Mutations in a minibinder against a cell wall hydrolase from Aurantimonas coralicida

Target sequence, possibly one domain of the hydrolase: MKITAPDIEVLARTVYGEARGESALGKLAVAWVVVNRAKRARSGLAAACLKSIHFSCWNNARANDANQLAMMTADLSDPVFARCVIAALQAAHGLAPDPTGGARHYHALGVRPRWARGKSYETIGRHRFYRGID

Starting binder, 78 residues: MIKKDFKIDPKRFKKFQKIGKKYGLPEDIVESLFEIFKLIISAKFSGKDEDEQDAIFEKFLLLFFTVFGEEKKELKKQ

In silico complex, binder last:
Amino acid sequence: MKITAPDIEVLARTVYGEARGESALGKLAVAWVVVNRAKRARSGLAAACLKSIHFSCWNNARANDANQLAMMTADLSDPVFARCVIAALQAAHGLAPDPTGGARHYHALGVRPRWARGKSYETIGRHRFYRGID
Amino acid sequence: MIKKDFKIDPKRFKKFQKIGKKYGLPEDIVESLFEIFKLIISAKFSGKDEDEQDAIFEKFLLLFFTVFGEEKKELKKQ
């Protein structure tokens, strides 16, 4: 899979929107889900991030969404965003192993999606990661 | 022969290479990271002269690799 600088930026911003409050391992886990989806779909990382049904942070339900604005305007003066860039690089280039074991789906602990009912998962931080879901 | 625009990138890339090597990053990863770094900070250069741009670059370089070092230590503890 060819990985470009814009791919990494979009991935880093996805991690920021989805997991900026998570540990390094939690950020890495979300980044790896995108990599795993991109490999499955034989698509680029940016395309995998921008499928709105998979990542709520890109879902623009309202103009001036504060989370989406923060995601789009964050820069390297924000050490949390820098950590998201690091997680994106680690996952995209395989610099750190996949803590999810190949997961392509996850949800926050406070959410109970139908597709997750009865499925095995790994908990990393405040998310559950699922490997066997198409 | 058209002369390439070397004055924006080569000096900063060399600094990036030196620090990236210090942190054990492979050369192709350093190049990828540098392109991302440029992409993200380019808006901060608007209206700045070369000395001001160098100061901005150095500030973000140090900040980023300070964070990178912290993350590396944190992962070793696990």
């Amino acid at each position: 899979m060819k990985i470009t600088a814009p791919d990494i930026e979009v991935l880093a911003r996805t991690v920021y929107g989805e997991a900026r409050g998570e540990s390094a391992l939690g950020k890495l886990a979300v980044a790896w889900v995108v990599v795993n989806r991109a490999k499955r779909a034989r698509s680029g990382l940016a395309a995998a991030c921008l499928k709105s049904i998979h990542f709520s942070c890109w879902n623009n339900a309202r103009a001036n969404d504060a989370n989406q604005l923060a995601m789009m305007t964050a820069d390297l003066s924000d050490p949390v965003f820098a950590r998201c860039v690091i997680a994106a690089l680690q996952a995209a280039h395989g610099l750190a192993p996949d803590p999810t074991g190949g997961a392509r789906h996850y949800h926050a602990l406070g959410v109970r999606p139908r597709w997750a009912r009865g499925k095995s998962y790994e908990t990393i931080g405040r998310h559950r990661f699922y490997r066997g879901i198409d | 022969m058209i002369k390439k625009d070397f004055k924006i990138d080569p000096k900063r890339f060399k600094k990036f290479q030196k620090i990236g090597k210090k942190y054990g990053l492979p050369e192709d990863i350093v190049e990828s990271l540098f392109e991302i770094f440029k992409l993200i900070i380019s808006a901060k250069f608007s209206g700045k002269d070369e000395d001001e741009q160098d100061a901005i670059f150095e500030k973000f370089l140090l900040l980023f690799f300070t964070v990178f070092g912290e993350e590396k230590k944190e992962l070793k503890k696990q």

The site was largely helical. On the target, L76, F81, A82, V85, I86 and L89 formed a hydrophobic patch, bordered by charged E9, D75 and R83, with A24, L25 and L28 to one side. The binder met this surface with its second helix, including I36, F37, I40 and K44, and its third, including F60, F64, V67, E71 and L75.

All structures and effects on binding were computed predictions, and none was measured. Each trial was built on, and compared with, the current lead, initially the starting binder.

Trial 1. Given F37Y, F64N, L75I and Q78L, predicted binding dropped. The variant could not be placed reliably on the target. Binder F64 had rested against target L76, A82, V85 and I86, a poor environment for polar asparagine, although the other mutations may also have contributed.

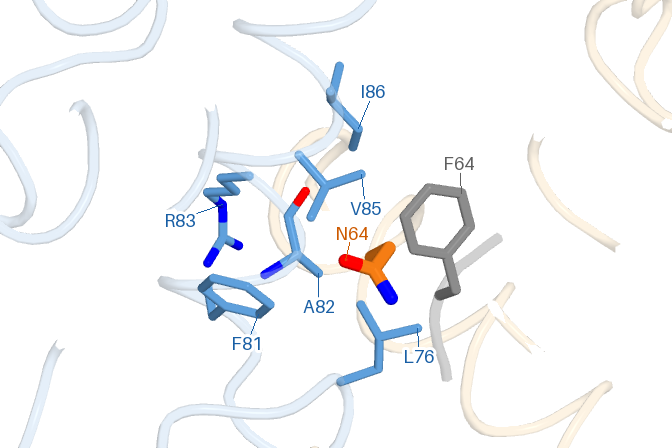
F64N overlaid on the earlier pose near target L76, A82, V85 and I86, with the old side chain gray, the new one orange and target residues blue. In every panel, a dashed line is a polar contact in that particular model; the discussion ignores those that don't recur across predictions.

Trial 2. For the K44A variant, the predicted affinity declined. Binder K44, on the second helix, had formed a salt bridge with target D75, which alanine cannot do. The modelled pose became uncertain, suggesting that this charge pair helped position the helix.

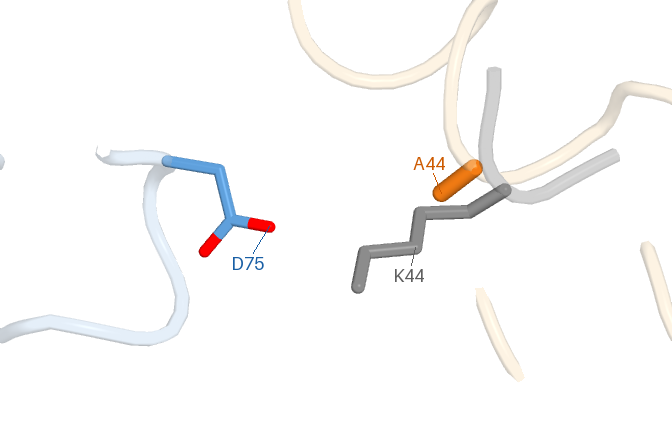
K44A beside target D75.

Trial 3. The F64V variant showed poorer predicted binding. No dependable complex emerged. Valine is hydrophobic but much shorter than phenylalanine, and probably could not span the patch from target L76 to I86.

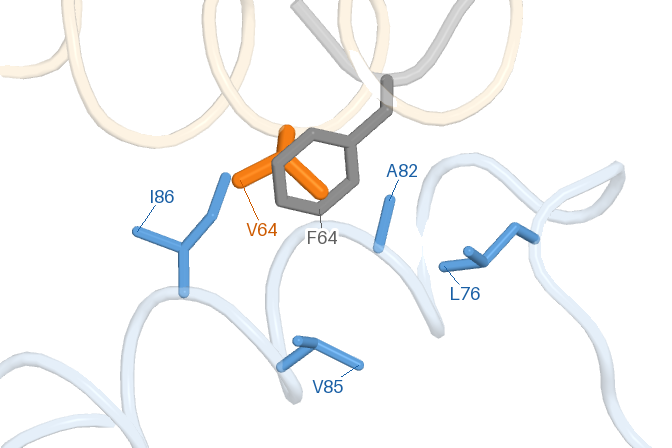
F64V overlaid on the earlier pose, with target L76, A82, V85 and I86.

Trial 4. For predicted binding, the combination of F37Y, L63F, E70R and E71Q was detrimental. Binder E70 and E71 had both formed salt bridges with target R83. The mutations removed both negative charges and added a positive one, which may explain the unresolved pose, but the changes facing target L76 and S77 could also have mattered.

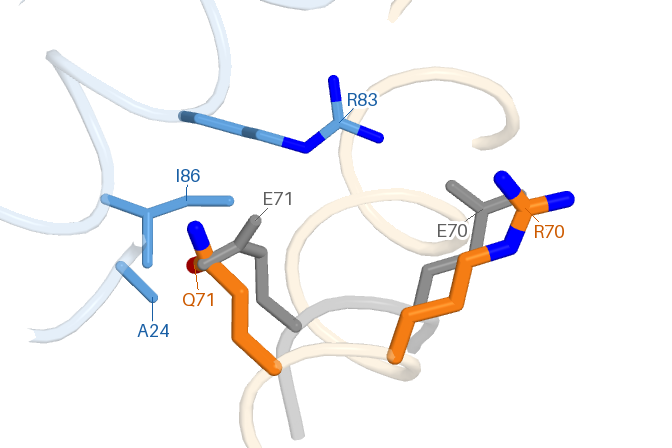
E71Q and E70R overlaid on the earlier pose, with target A24, R83 and I86.

Trial 5. Once I40L was introduced, the design became a far tighter binder in the model. Binder I40 had contacted target D75, L76 and F81. Leucine kept L76 and F81 and reached E9 and V85 in place of D75, while binder E74 gained contact with target A24. Leucine branches farther from the backbone and favors helices, either of which may have improved the fit. This variant became the current lead.

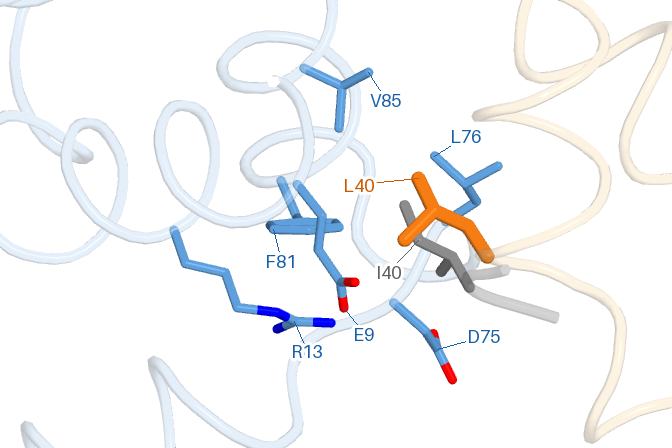
I40L among target E9, D75, L76, F81 and V85.

Trial 6. L75W greatly weakened predicted binding. In the current lead, binder L75 nestled against target A24, L25 and L28 near the end of the third helix. The variant had no clear binding position, perhaps because tryptophan was too bulky for that space.

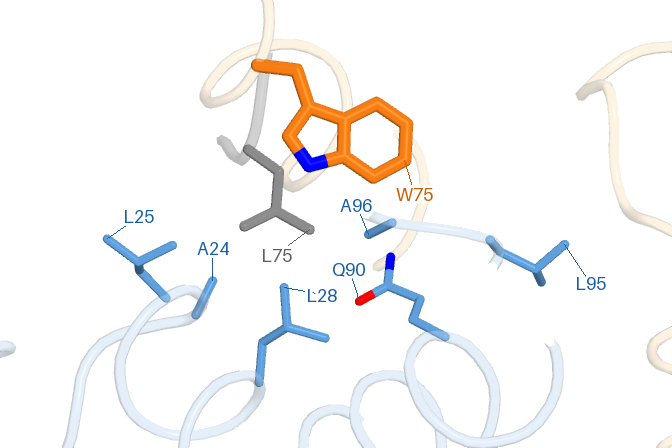
L75W overlaid on the earlier pose, with target A24, L25 and L28.

Trial 7. Computed binding rose with V67L. Binder V67 had lain against target A82, R83 and I86, whereas leucine met target P79. Its longer reach to the proline ring, or its greater preference for a helix, may have accounted for the gain. V67L joined I40L in the current lead.

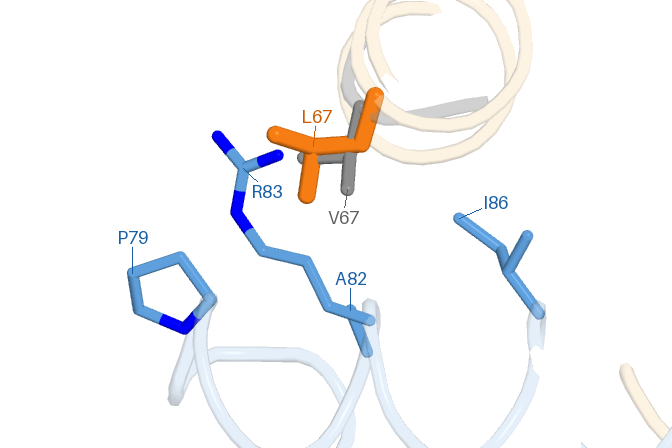
V67L with target P79, A82, R83 and I86.

Trial 8. For the M1D variant, the predicted affinity declined sharply. The pose became unreliable, although binder M1 had made no consistent contact with the target. The contacts did not explain this result.

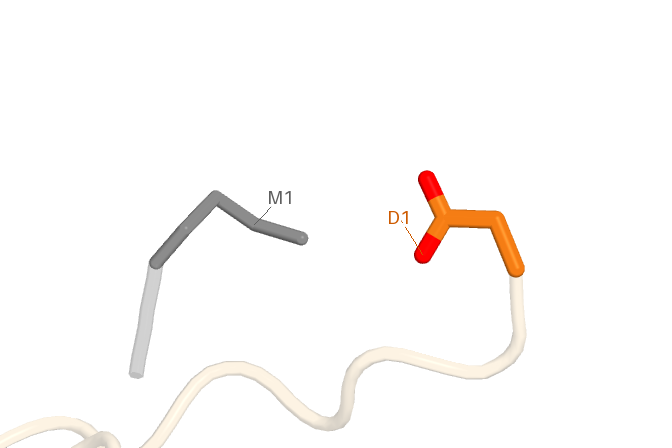
M1D overlaid on the earlier pose, with no target residue close enough to be drawn.

Trial 9. The variant carrying E35W, I36L, E70D and Q78F showed much poorer predicted binding. Binder I36 had fitted against target A5, I8 and E9, binder E70 had paired with target R83, and binder Q78 had touched target L25. Reshaping these contacts while adding aromatic bulk left no well-defined complex, and the loss could not be assigned to one mutation.

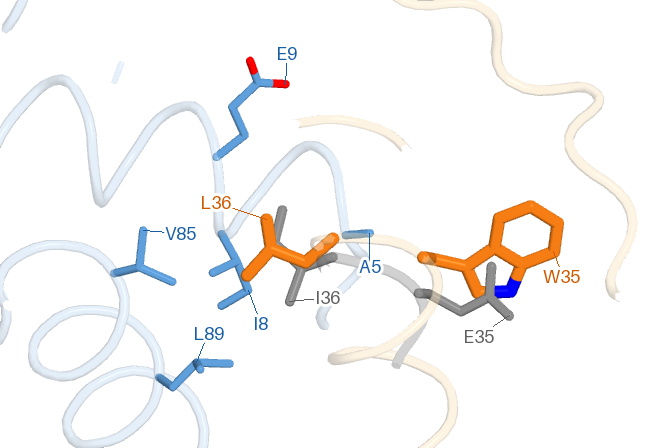
I36L and E35W with target A5, I8, E9 and L89.

Trial 10. In the model, F37W, L39M, E70D and E71L together were strongly detrimental to binding. They enlarged the ring facing target L76, altered the side chain facing target A5 and E9, and shortened or removed the acids paired with target R83. Any of these could have caused the loss of a credible pose.

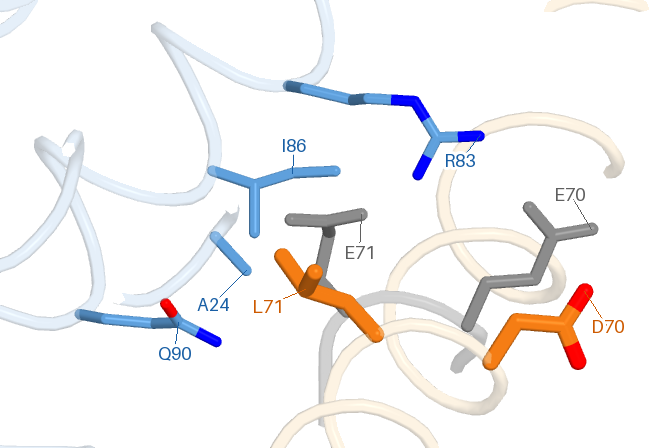
E71L and E70D overlaid on the earlier pose, with target A24, R83 and I86.

Trial 11. With E71G, the design was predicted to become a much weaker binder. Binder E71 had contacted target I86 and formed a salt bridge with target R83, while glycine only grazed target A24. Glycine also tends to destabilize helices, so the lost contacts were not necessarily the cause.

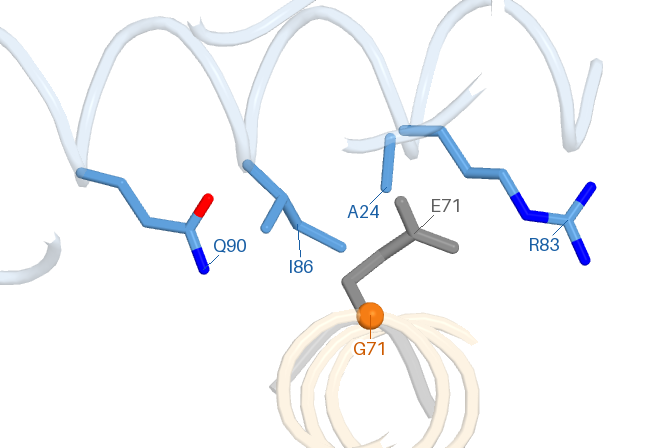
E71G with target A24, R83, I86 and Q90.

Trial 12. L75V markedly weakened computed binding. Valine retained contact with target A24 and L28 but no longer reached L25. Since tryptophan had also fared badly, this spot appeared to need a side chain of about leucine's size and shape.

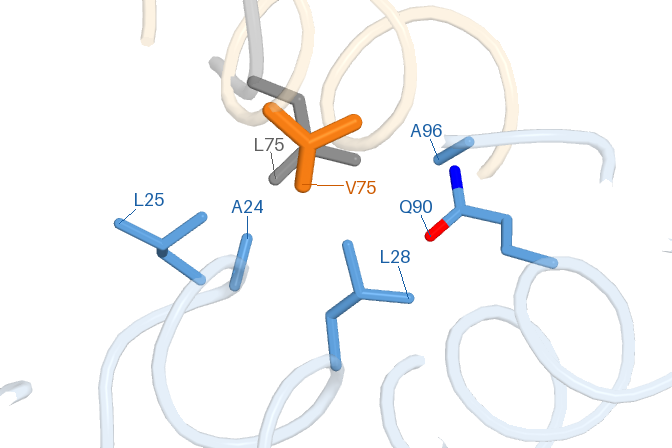
L75V with target A24, L25 and L28.

Trial 13. Given L67F, predicted binding dropped steeply. Binder L67 had rested on target P79, and the variant could not be positioned with confidence. Leucine had outperformed valine here, but a larger, rigid ring probably exceeded the available room.

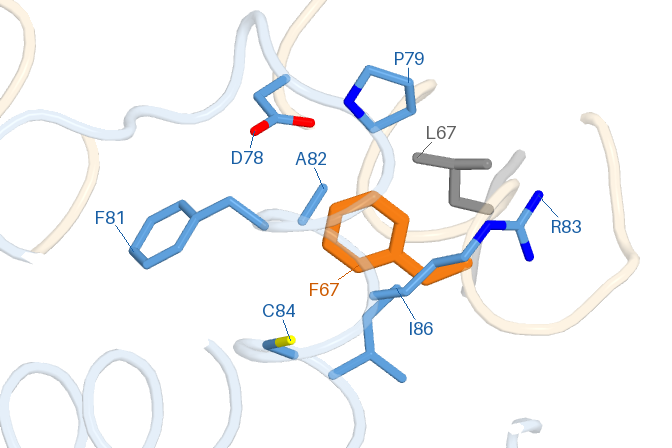
L67F overlaid on the earlier pose, with target P79, A82, R83 and I86.

Trial 14. For the E71A variant, the predicted affinity held about steady. Alanine lost the salt bridge to target R83 and only brushed target A24, I86 and Q90, while binder E74 gained a hydrogen bond to the backbone of target A24. The salt bridge thus appeared dispensable here, and the glycine result more likely reflected a loosened helix. The current lead kept E71.

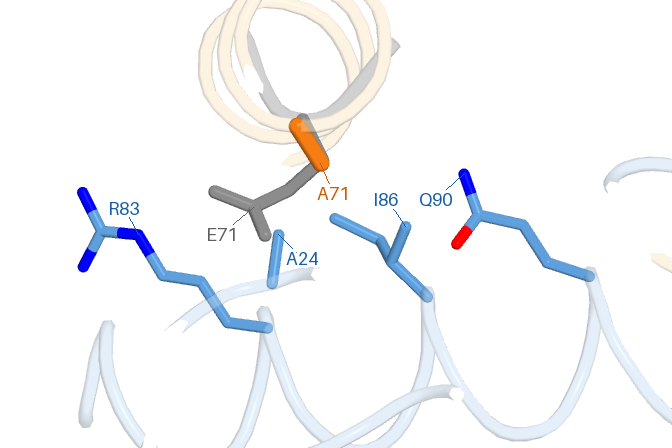
E71A with target A24, R83, I86 and Q90.

Trial 15. The variant with E35I, L39Y, K72S and Q78W showed far poorer predicted binding. Its placement was uncertain. Binder L39 had contacted target A5 and E9, and binder Q78 had contacted target L25, whereas binder E35 and K72 were peripheral. The larger aromatic side chains may have crowded the interface, but neither was tested alone.

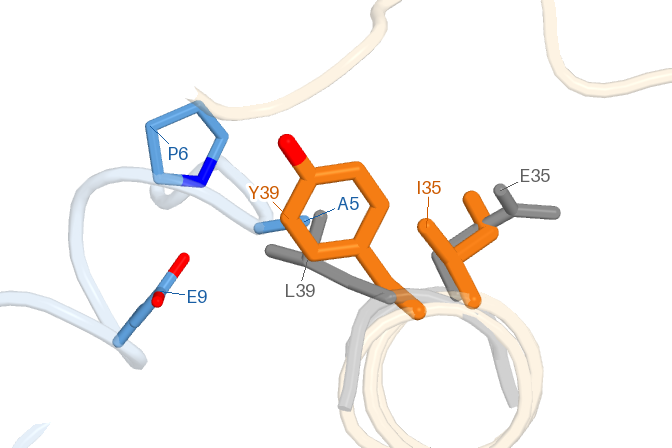
L39Y and E35I with target A5, P6 and E9.

Trial 16. As far as modelled binding went, F64M was highly detrimental. Binder F64 had pressed against target V85 and I86, while methionine made only glancing contact with these and L76. Binder F68 gained target L95, but binder L67 lost target P79. Together with the valine and asparagine variants, this suggested that the patch needed a broad, rigid hydrophobic side chain.

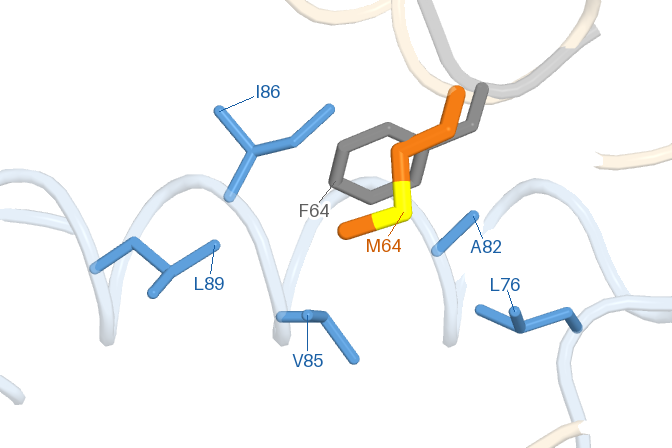
F64M with target L76, V85 and I86.

Trial 17. Once I8L, I41L, F60T and E71D were introduced, the design became a tighter binder by prediction. Binder D71 kept the salt bridge to target R83 and touched target A24 instead of I86. Binder T60 kept target L76 but lost S77, and binder L8 and L41 made no lasting contact. Binder K44 gained packing against target D75 and a hydrogen bond to target S77, which binder L63 now also touched. Binder L40 lost target F81 and V85, and binder E74 lost target A24. The smaller residue at 60 may have let its neighbors approach the target loop, but no mutation could be credited alone. All four entered the current lead.

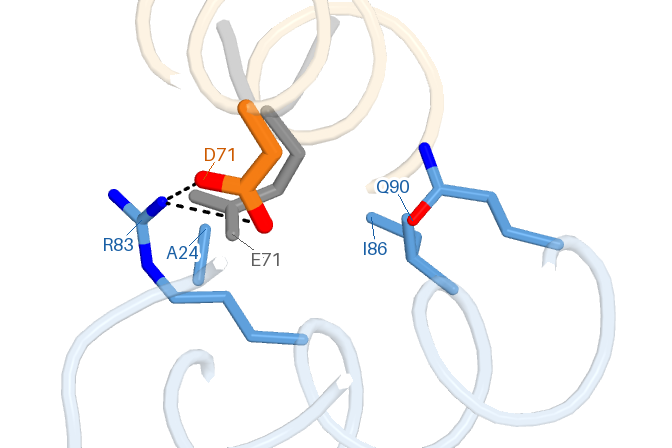
E71D with target A24, R83 and I86.

Trial 18. E35N, F37I, F68L and E74M together severely weakened predicted binding. Binder I37 lacked the contact that F37 had made with target L76, and binder T60 lost that residue too. Binder K44 and L63 lost their contacts with target S77. Binder L68 kept target I86 and added Q90, and binder S32 and I36 also gained contacts. These gains apparently did not offset disengagement from the L76–S77 loop, although the responsible mutation was not isolated.

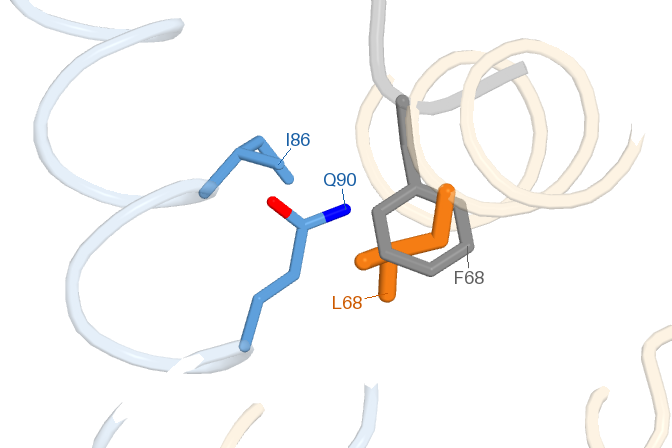
F68L with target I86 and Q90.

The best design came from trial 17 and carried I8L, I40L, I41L, F60T, V67L and E71D. It had a confidently modelled interface and was predicted to bind far better than the starting binder.

Final sequence: MIKKDFKLDPKRFKKFQKIGKKYGLPEDIVESLFEIFKLLLSAKFSGKDEDEQDAIFEKTLLLFFTLFGEDKKELKKQ

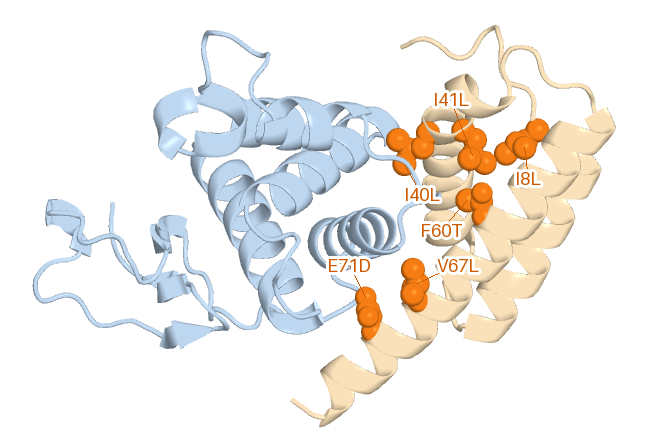
The final complex, with the target pale blue, the binder pale orange and side chains that differ from the start as orange spheres.

Against this target, the predictions favored a hydrophobic center with closely matched side chains. The clearest preferences were binder F64 on target V85 and I86, binder L40 on target E9 and L76, binder L67 on target P79 and R83, and binder L75 on target A24, L25 and L28. Binder F37 on target L76 and binder F68 on target I86 also persisted, though they were changed only in combinations.

At the rim, the predictions favored binder K44 beside target D75 and S77. Binder E70 and D71 paired with target R83, although position 71 had tolerated alanine. They disfavored glycine at binder position 71, smaller or more flexible residues at 64, phenylalanine at 67, valine or tryptophan at 75, and, for no evident reason, aspartate at position 1.